# Side-chain replacements in a minibinder against a bacterial DUF2271 protein

The site on this bacterial DUF2271 domain-containing protein posed a problem of mixed chemistry. Nonpolar side chains lay among charged groups and exposed backbone, so a binder had to bury the former while accommodating the latter. All structures and effects on binding described here were computed by a predictive model, and none was measured in the laboratory.

Target sequence: MKLKSLLLASALCSISASASAFAQMQLELSLKEITTGQYHRPYTAVWIENSRGESVKTLALWVQHDGHKWFKDIRRWWRKVGRDNPAMVDAVSSATRPAGQYHLDWDLSNDDGKPLAEGDYQLFIEVVREHGGRELIRHPFSLPGDDFNVKLPATSETGESQIHYSREAKR

Starting binder, 73 residues: QSESEREYREETRERFRKRARYLERLYRRSGRNDPELRALLRRLREIVERPDPDRLQQEYVELFYEILRLLRQ

Backbone model:
């Protein structure tokens, strides 16, 4: 009698066949502490464009929940992604982050969850503070490509950051 | 530093909870009896309670899109 609920629970379709790969790209993003003037937590977008300049993946969008009037100040992201994709904006957006270090994993999938095609890409980071600075960082990479570990120099809005890429997911 | 960290994490969780509740309302208004959709909505609710929203974001976004697409069918 007591085992019936366990059998029903096991009907959960628990199962994805493929083992999930460990993330092939990792970004350590540093948001700088700024102590001059009136500080607002920055709006931040992290996304990927293909060689034609089309966005293929949005990794992060950190914005205030009532901050829609400021989205267009993330100028490249807004033009490439946000203006035409309100459902995606609603799905990916989360709170602004204070100064600190943040880890983002990416398994090289596009916004539809499918692997990226082979080719050349750019990773973009755009950081904009209300009544403050704006930074746009880009880093090119190729798929397939050799493993790399790159330091991104500090900017007026970001500290030293890093991108790690492995052609094979590590376990 | 830990107060600021706790603050943004709670703001992120509350936003994710609001979206999960929105999808639950869409499901209830749809009149569907779909065990797969119910399981996905339950999974979404579990994800938003994990301690580190930075680590869960990709899984959350993929699940949110999957549920929204199924509801639009």
């Amino acid at each position: 009698m007591k085992l019936k609920s366990l059998l029903l629970a096991s009907a959960l379709c628990s199962i994805s066949a493929s083992a999930s790969a460990f993330a092939q790209m990792q970004l350590e993003l540093s948001l700088k502490e700024i102590t001059t003037g009136q500080y607002h937590r920055p709006y931040t977008a992290v996304w990927i464009e293909n060689s034609r300049g089309e966005s293929v993946k949005t990794l992060a969008l950190w914005v205030q929940h009532d901050g829609h009037k400021w989205f267009k100040d993330i100028r490249r992201w807004w033009r490439k992604v946000g203006r035409d994709n309100p459902a995606m904006v609603d799905a990916v957006s989360s709170a602004t982050r204070p100064a600190g270090q943040y880890h983002l994993d990416w398994d090289l999938s596009n916004d539809d969850g499918k692997p990226l095609a082979e080719g050349d890409y750019q990773l973009f980071i755009e950081v904009v503070r209300e009544h403050g600075g704006r930074e746009l960082i880009r880093h090119p990479f190729s798929l397939p490509g050799d493993d790399f570990n790159v330091k991104l120099p500090a900017t007026s809005e970001t500290g030293e950051s890093q991108i790690h890429y492995s052609r094979e997911a590590k376990r | 530093q830990s107060e600021s960290e706790r603050e943004y994490r709670e703001e992120t969780r509350e936003r994710f909870r609001k979206r999960a509740r929105y999808l639950e309302r869409l499901y209830r208004r749809s009149g569907r009896n779909d065990p797969e959709l119910r399981a996905l909505l339950r999974r979404l609710r579990e994800i938003v309670e994990r301690p580190d929203p930075d680590r869960l974001q990709q899984e959350y976004v993929e699940l949110f899109y999957e549920i929204l697409r199924l509801l639009r069918q």

Binder helix 1 initially lay along target S93 to P98, with further contacts to target R41, H65 and Y102. Helix 3 covered a target helix bearing A87, M88, A91 and V92. Each mutant was made from, and compared with, the best design to that point, called the parent sequence. Residues are the binder's unless marked as the target's.

## Helices 1 and 3

S4A/V61A was predicted to bind more tightly and became the parent sequence. A4 still rested on target P98 and A61 on target A91 and V92, while Q57 lost its hydrogen bond to the target L59 backbone. Smaller side chains may have allowed a closer fit, and alanine also suits helices, but the two contributions could not be separated.

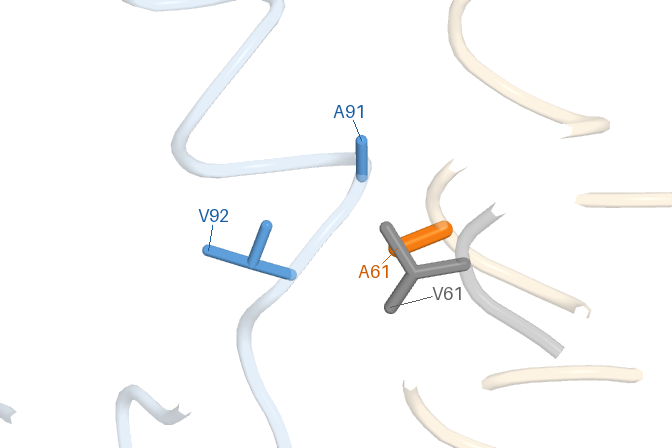
V61A beside target A91 and V92, with the old side chain gray, the new one orange and target residues blue. These views use one predicted model apiece and draw its polar contacts as dashes; a bond that most other predictions lack is treated as absent in the text.

R55F was predicted to bind much more weakly and was discarded. Neither arginine nor phenylalanine at this helix 3 position kept a persistent contact with the target, yet the binder shifted its placement. The residue's own contacts did not explain the loss.

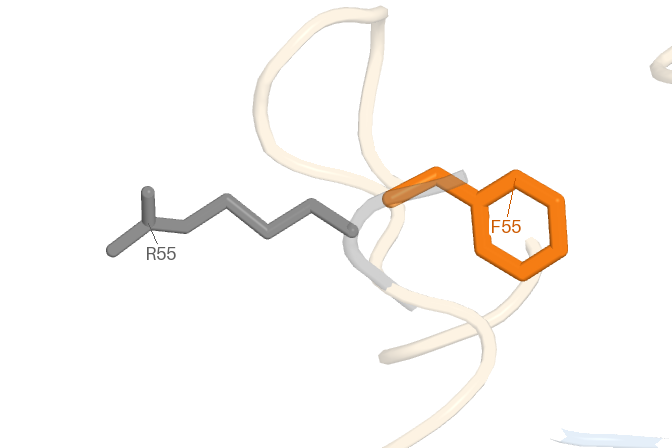
R55F, with the old binder laid onto the new pose and no target residue close enough to draw.

E59D/L63F was far less likely to bind, by the model, and was dropped. Neither original helix 3 residue had steadily touched the target, and the mutant could not be placed reliably. Aspartate's low helix propensity or phenylalanine's bulk might have disturbed the binder itself.

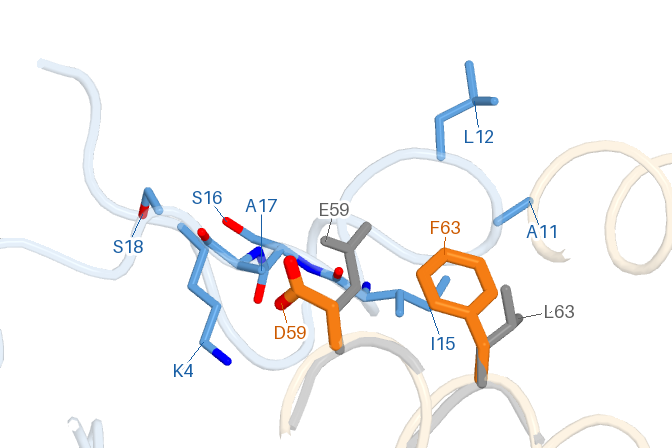
E59D/L63F laid onto the earlier design's pose, with target K4, A11, L12, I15, S16, A17 and S18.

With R19H, predicted affinity fell sharply, so arginine was retained. From helix 1, R19 had lain against target D90 and formed hydrogen bonds to target S93 and the backbone of target D90 and S93. The mutant had no well-defined binding mode. Histidine, shorter and mostly uncharged, probably could not reproduce this network.

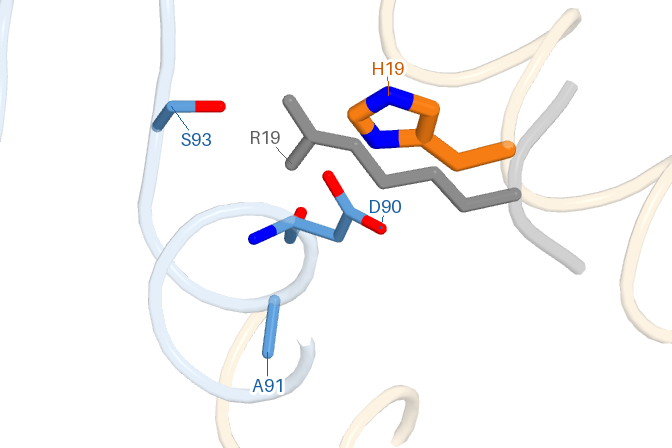
R19H near target D90, A91 and S93.

A4L/E66D was computed to be highly unfavorable and was set aside. A4 had sat against target P98, whereas E66 in helix 3 had no lasting target contact. The model found no dependable arrangement for the mutant, and either crowding by leucine or helix weakening by aspartate could have been responsible.

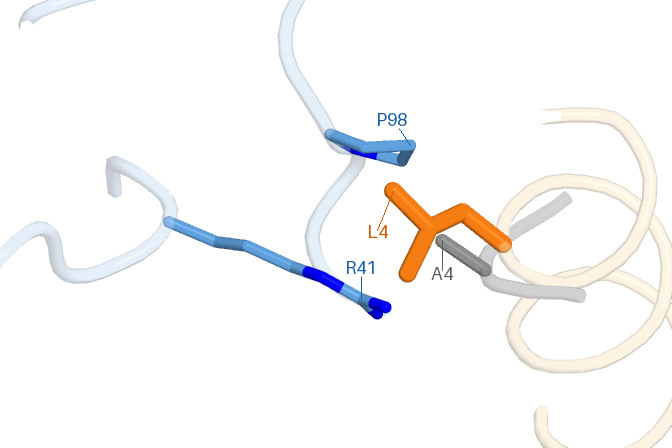
A4L near target R41 and P98.

## Helix 3 against the target helix

For F64Y, the predicted effect was positive, and the mutant became the parent sequence. Both rings lay against target D90 and A91. The added hydroxyl may have suited the polar surroundings of the aspartate, although no new hydrogen bond appeared to confirm this.

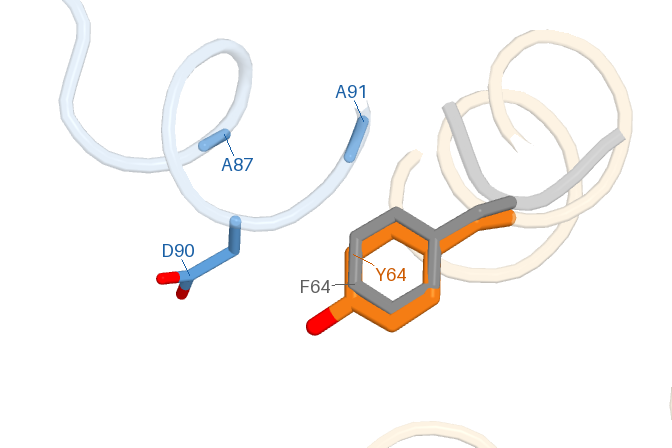
F64Y beside target A87, D90 and A91.

E62M/Y65L raised predicted affinity, and both replacements were carried forward. In the parent sequence, Y65 had packed only against target A87, whereas L65 covered target A87, M88 and A91. E62 had formed a salt bridge with target K57, while M62 merely grazed target K57, D111 and G113. Q57 also gained a hydrogen bond to target S94. Better nonpolar packing plausibly outweighed the lost ion pair, but neither replacement was tested alone.

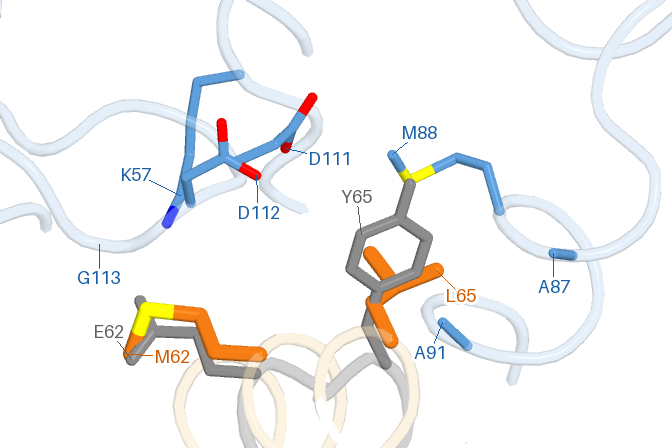
E62M/Y65L with target K57, A87, M88, A91, D111, D112 and G113.

L65E was much less likely to bind, by the model, and leucine stayed. The packing on target A87, M88 and A91 gave way to an uncertain placement of the whole binder. This patch had accepted tyrosine and leucine, but probably could not compensate for stripping water from a carboxylate.

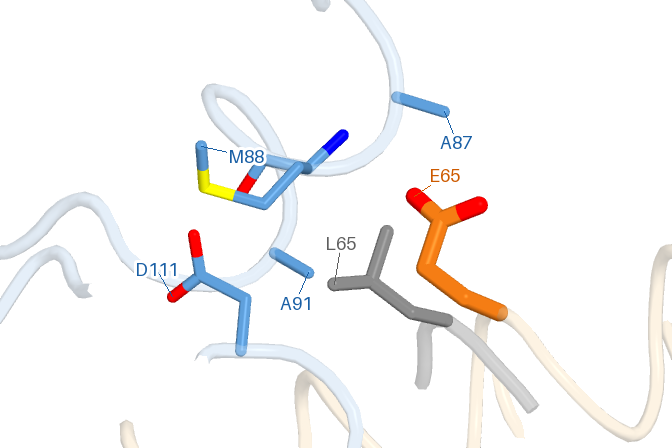
L65E near target A87, M88, A91 and D111.

A61L lowered predicted affinity steeply and was not kept. Leucine touched target A91 and V92, as alanine had, but the surrounding contacts changed. Q57 lost its hydrogen bond to target S94, Y64 left target D90, and Q58 switched from the backbone of target D105 to that of target L59. R19 gained a bond to the target A91 backbone. The larger side chain seemed to displace helix 3, consistent with the earlier gain when V61A was one of two replacements.

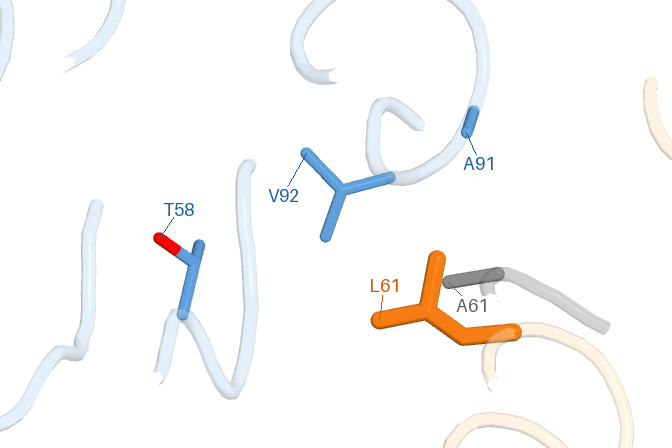
A61L beside target T58, A91 and V92.

## The ends of the contact surface

Y8F, in helix 1, was computed to be favorable and entered the parent sequence. Phenylalanine kept the packing on target R97, P98 and Y102, while Q57 gained contact with target V92 and a hydrogen bond to the target A91 backbone. The tyrosine hydroxyl had shown no hydrogen bond to the target, so removing it may have spared the cost of burying an unpaired polar group.

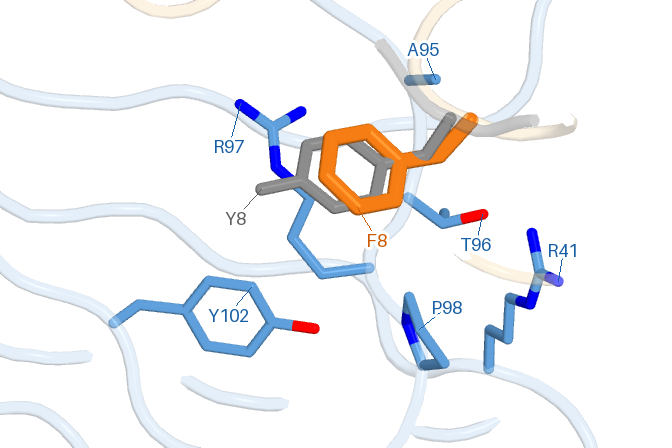
Y8F among target R41, A95, T96, R97, P98 and Y102.

L68F, late in helix 3, was predicted to bind more weakly and was discarded. Phenylalanine pressed against target A87, which leucine had only brushed, but Q57 lost its bond to the target A91 backbone and its packing on target V92. Added bulk at the edge may have tilted the helix away from these central contacts.

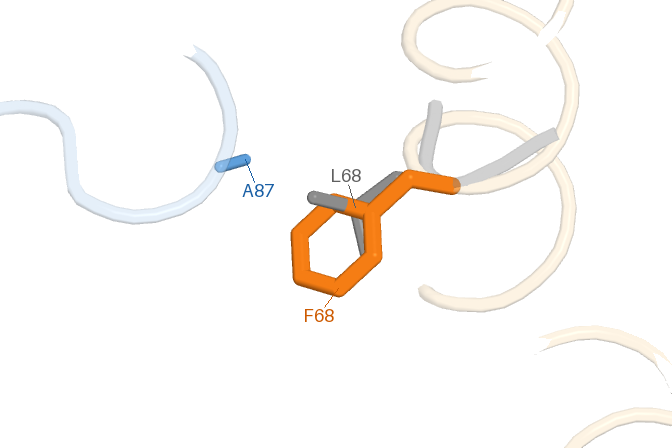
L68F beside target A87.

## The start of helix 3

D54E left predicted affinity essentially unchanged, and the parent sequence was retained. Both acidic side chains made only marginal contact with target R97, so the extra methylene apparently offered no useful reach.

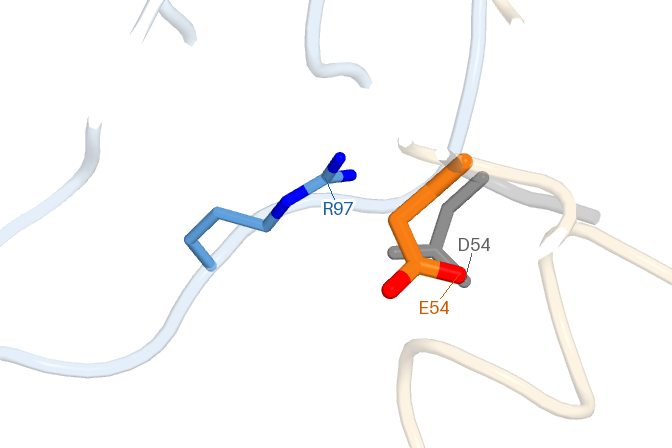
D54E near target R97.

The predicted effect of P53I/D54E was negative, and the pair was dropped. Position 53 had no sustained target contact as either residue, and E54 no longer brushed target R97. Q57 lost its hydrogen bonds to the target A91 and V92 backbone, along with its packing on target V92. Because D54E alone had been neutral, P53I was the likelier cause, perhaps because proline helped shape the start of the helix.

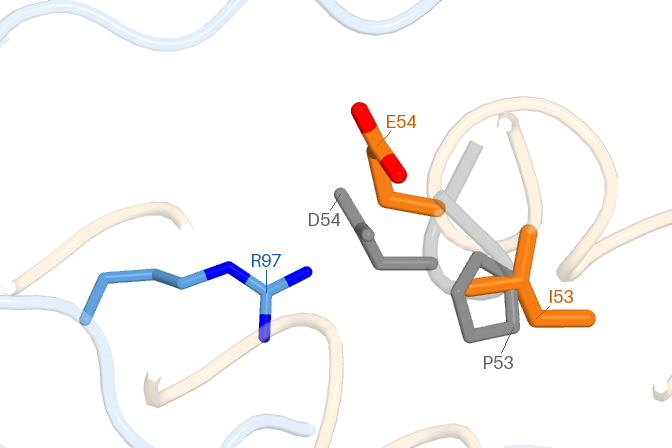
P53I/D54E near target R97.

Q57D was predicted to bind far more weakly, so glutamine remained. Aspartate kept the hydrogen bond to target S94 and formed a salt bridge with target R97, and R55 paired with target D105. However, the bonds to the target A91 and V92 backbone disappeared, as did the packing of position 57 on target V92 and of R15 on target S94. Aspartate is shorter and cannot donate hydrogen bonds to backbone carbonyls as the glutamine amide can, a deficit that the new ion pairs apparently did not offset.

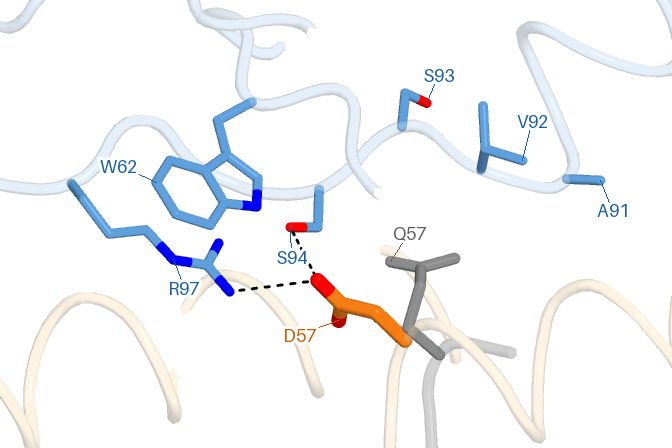
Q57D among target W62, A91, V92, S93, S94 and R97.

## The charged residues of helix 1

E7K was computed to be unfavorable and was not adopted. E7 had formed a salt bridge with target R41, whereas lysine found no stable partner. Loss of that attraction, possibly compounded by repulsion between like charges, was the simplest explanation.

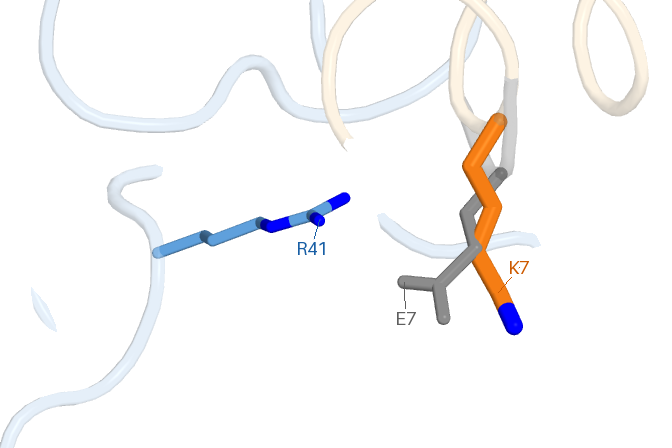
E7K near target R41.

R15F was predicted to bind about as tightly as the parent sequence, which was kept. Arginine had hydrogen-bonded to the backbone of target V63 and S94 and packed on target H65 and S94. Phenylalanine instead lay across target V63, Q64, H65, S93, S94 and A95. E11 gained a salt bridge with target R41, and T12 a hydrogen bond to target R97. These gains and the broader packing seemed to balance the lost bonds.

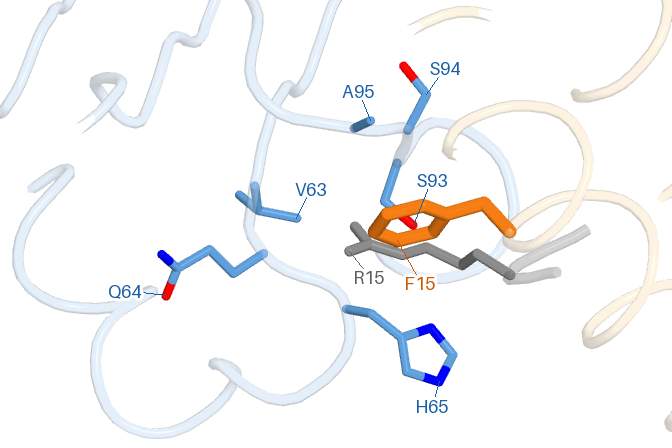
R15F against target V63, Q64, H65, S93, S94 and A95.

## The complete interface

The best design overall carried S4A/Y8F/V61A/E62M/F64Y/Y65L. It was predicted to bind much more tightly than the starting binder, and its interface was modelled with confidence.

Final sequence: QSEAEREFREETRERFRKRARYLERLYRRSGRNDPELRALLRRLREIVERPDPDRLQQEYAMLYLEILRLLRQ

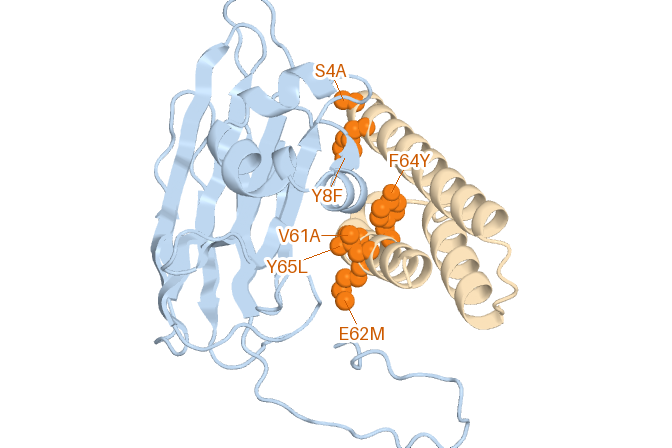
The final complex, with the target pale blue, the binder pale orange and side chains that differ from the start as orange spheres.

The predictions favored close nonpolar packing around precisely placed hydrogen-bond donors. On helix 3, the preferred residues were a small alanine at 61 against target A91 and V92, tyrosine at 64 beside target D90, and leucine at 65 over target A87, M88 and A91. Glutamine at 57 supplied bonds to the target backbone and target S94. On helix 1, the model favored phenylalanine at 8 against target R97, P98 and Y102, arginine at 19 for target D90 and S93, and an acid at 7 opposite target R41. Position 15 tolerated arginine or phenylalanine, and position 54 either acid. A4, A61, M62 and L65 were all introduced in paired replacements, so their individual benefits remained uncertain.

The predictions argued against added bulk at 61 or 68, a negative charge at 57 or 65, a positive charge at 7 and histidine at 19. They also favored leaving R55, and probably P53, in place, although neither steadily touched the target. New contacts did not by themselves raise predicted affinity, and several mutants that gained them while loosening the hold of Q57 on the target were computed to bind more weakly.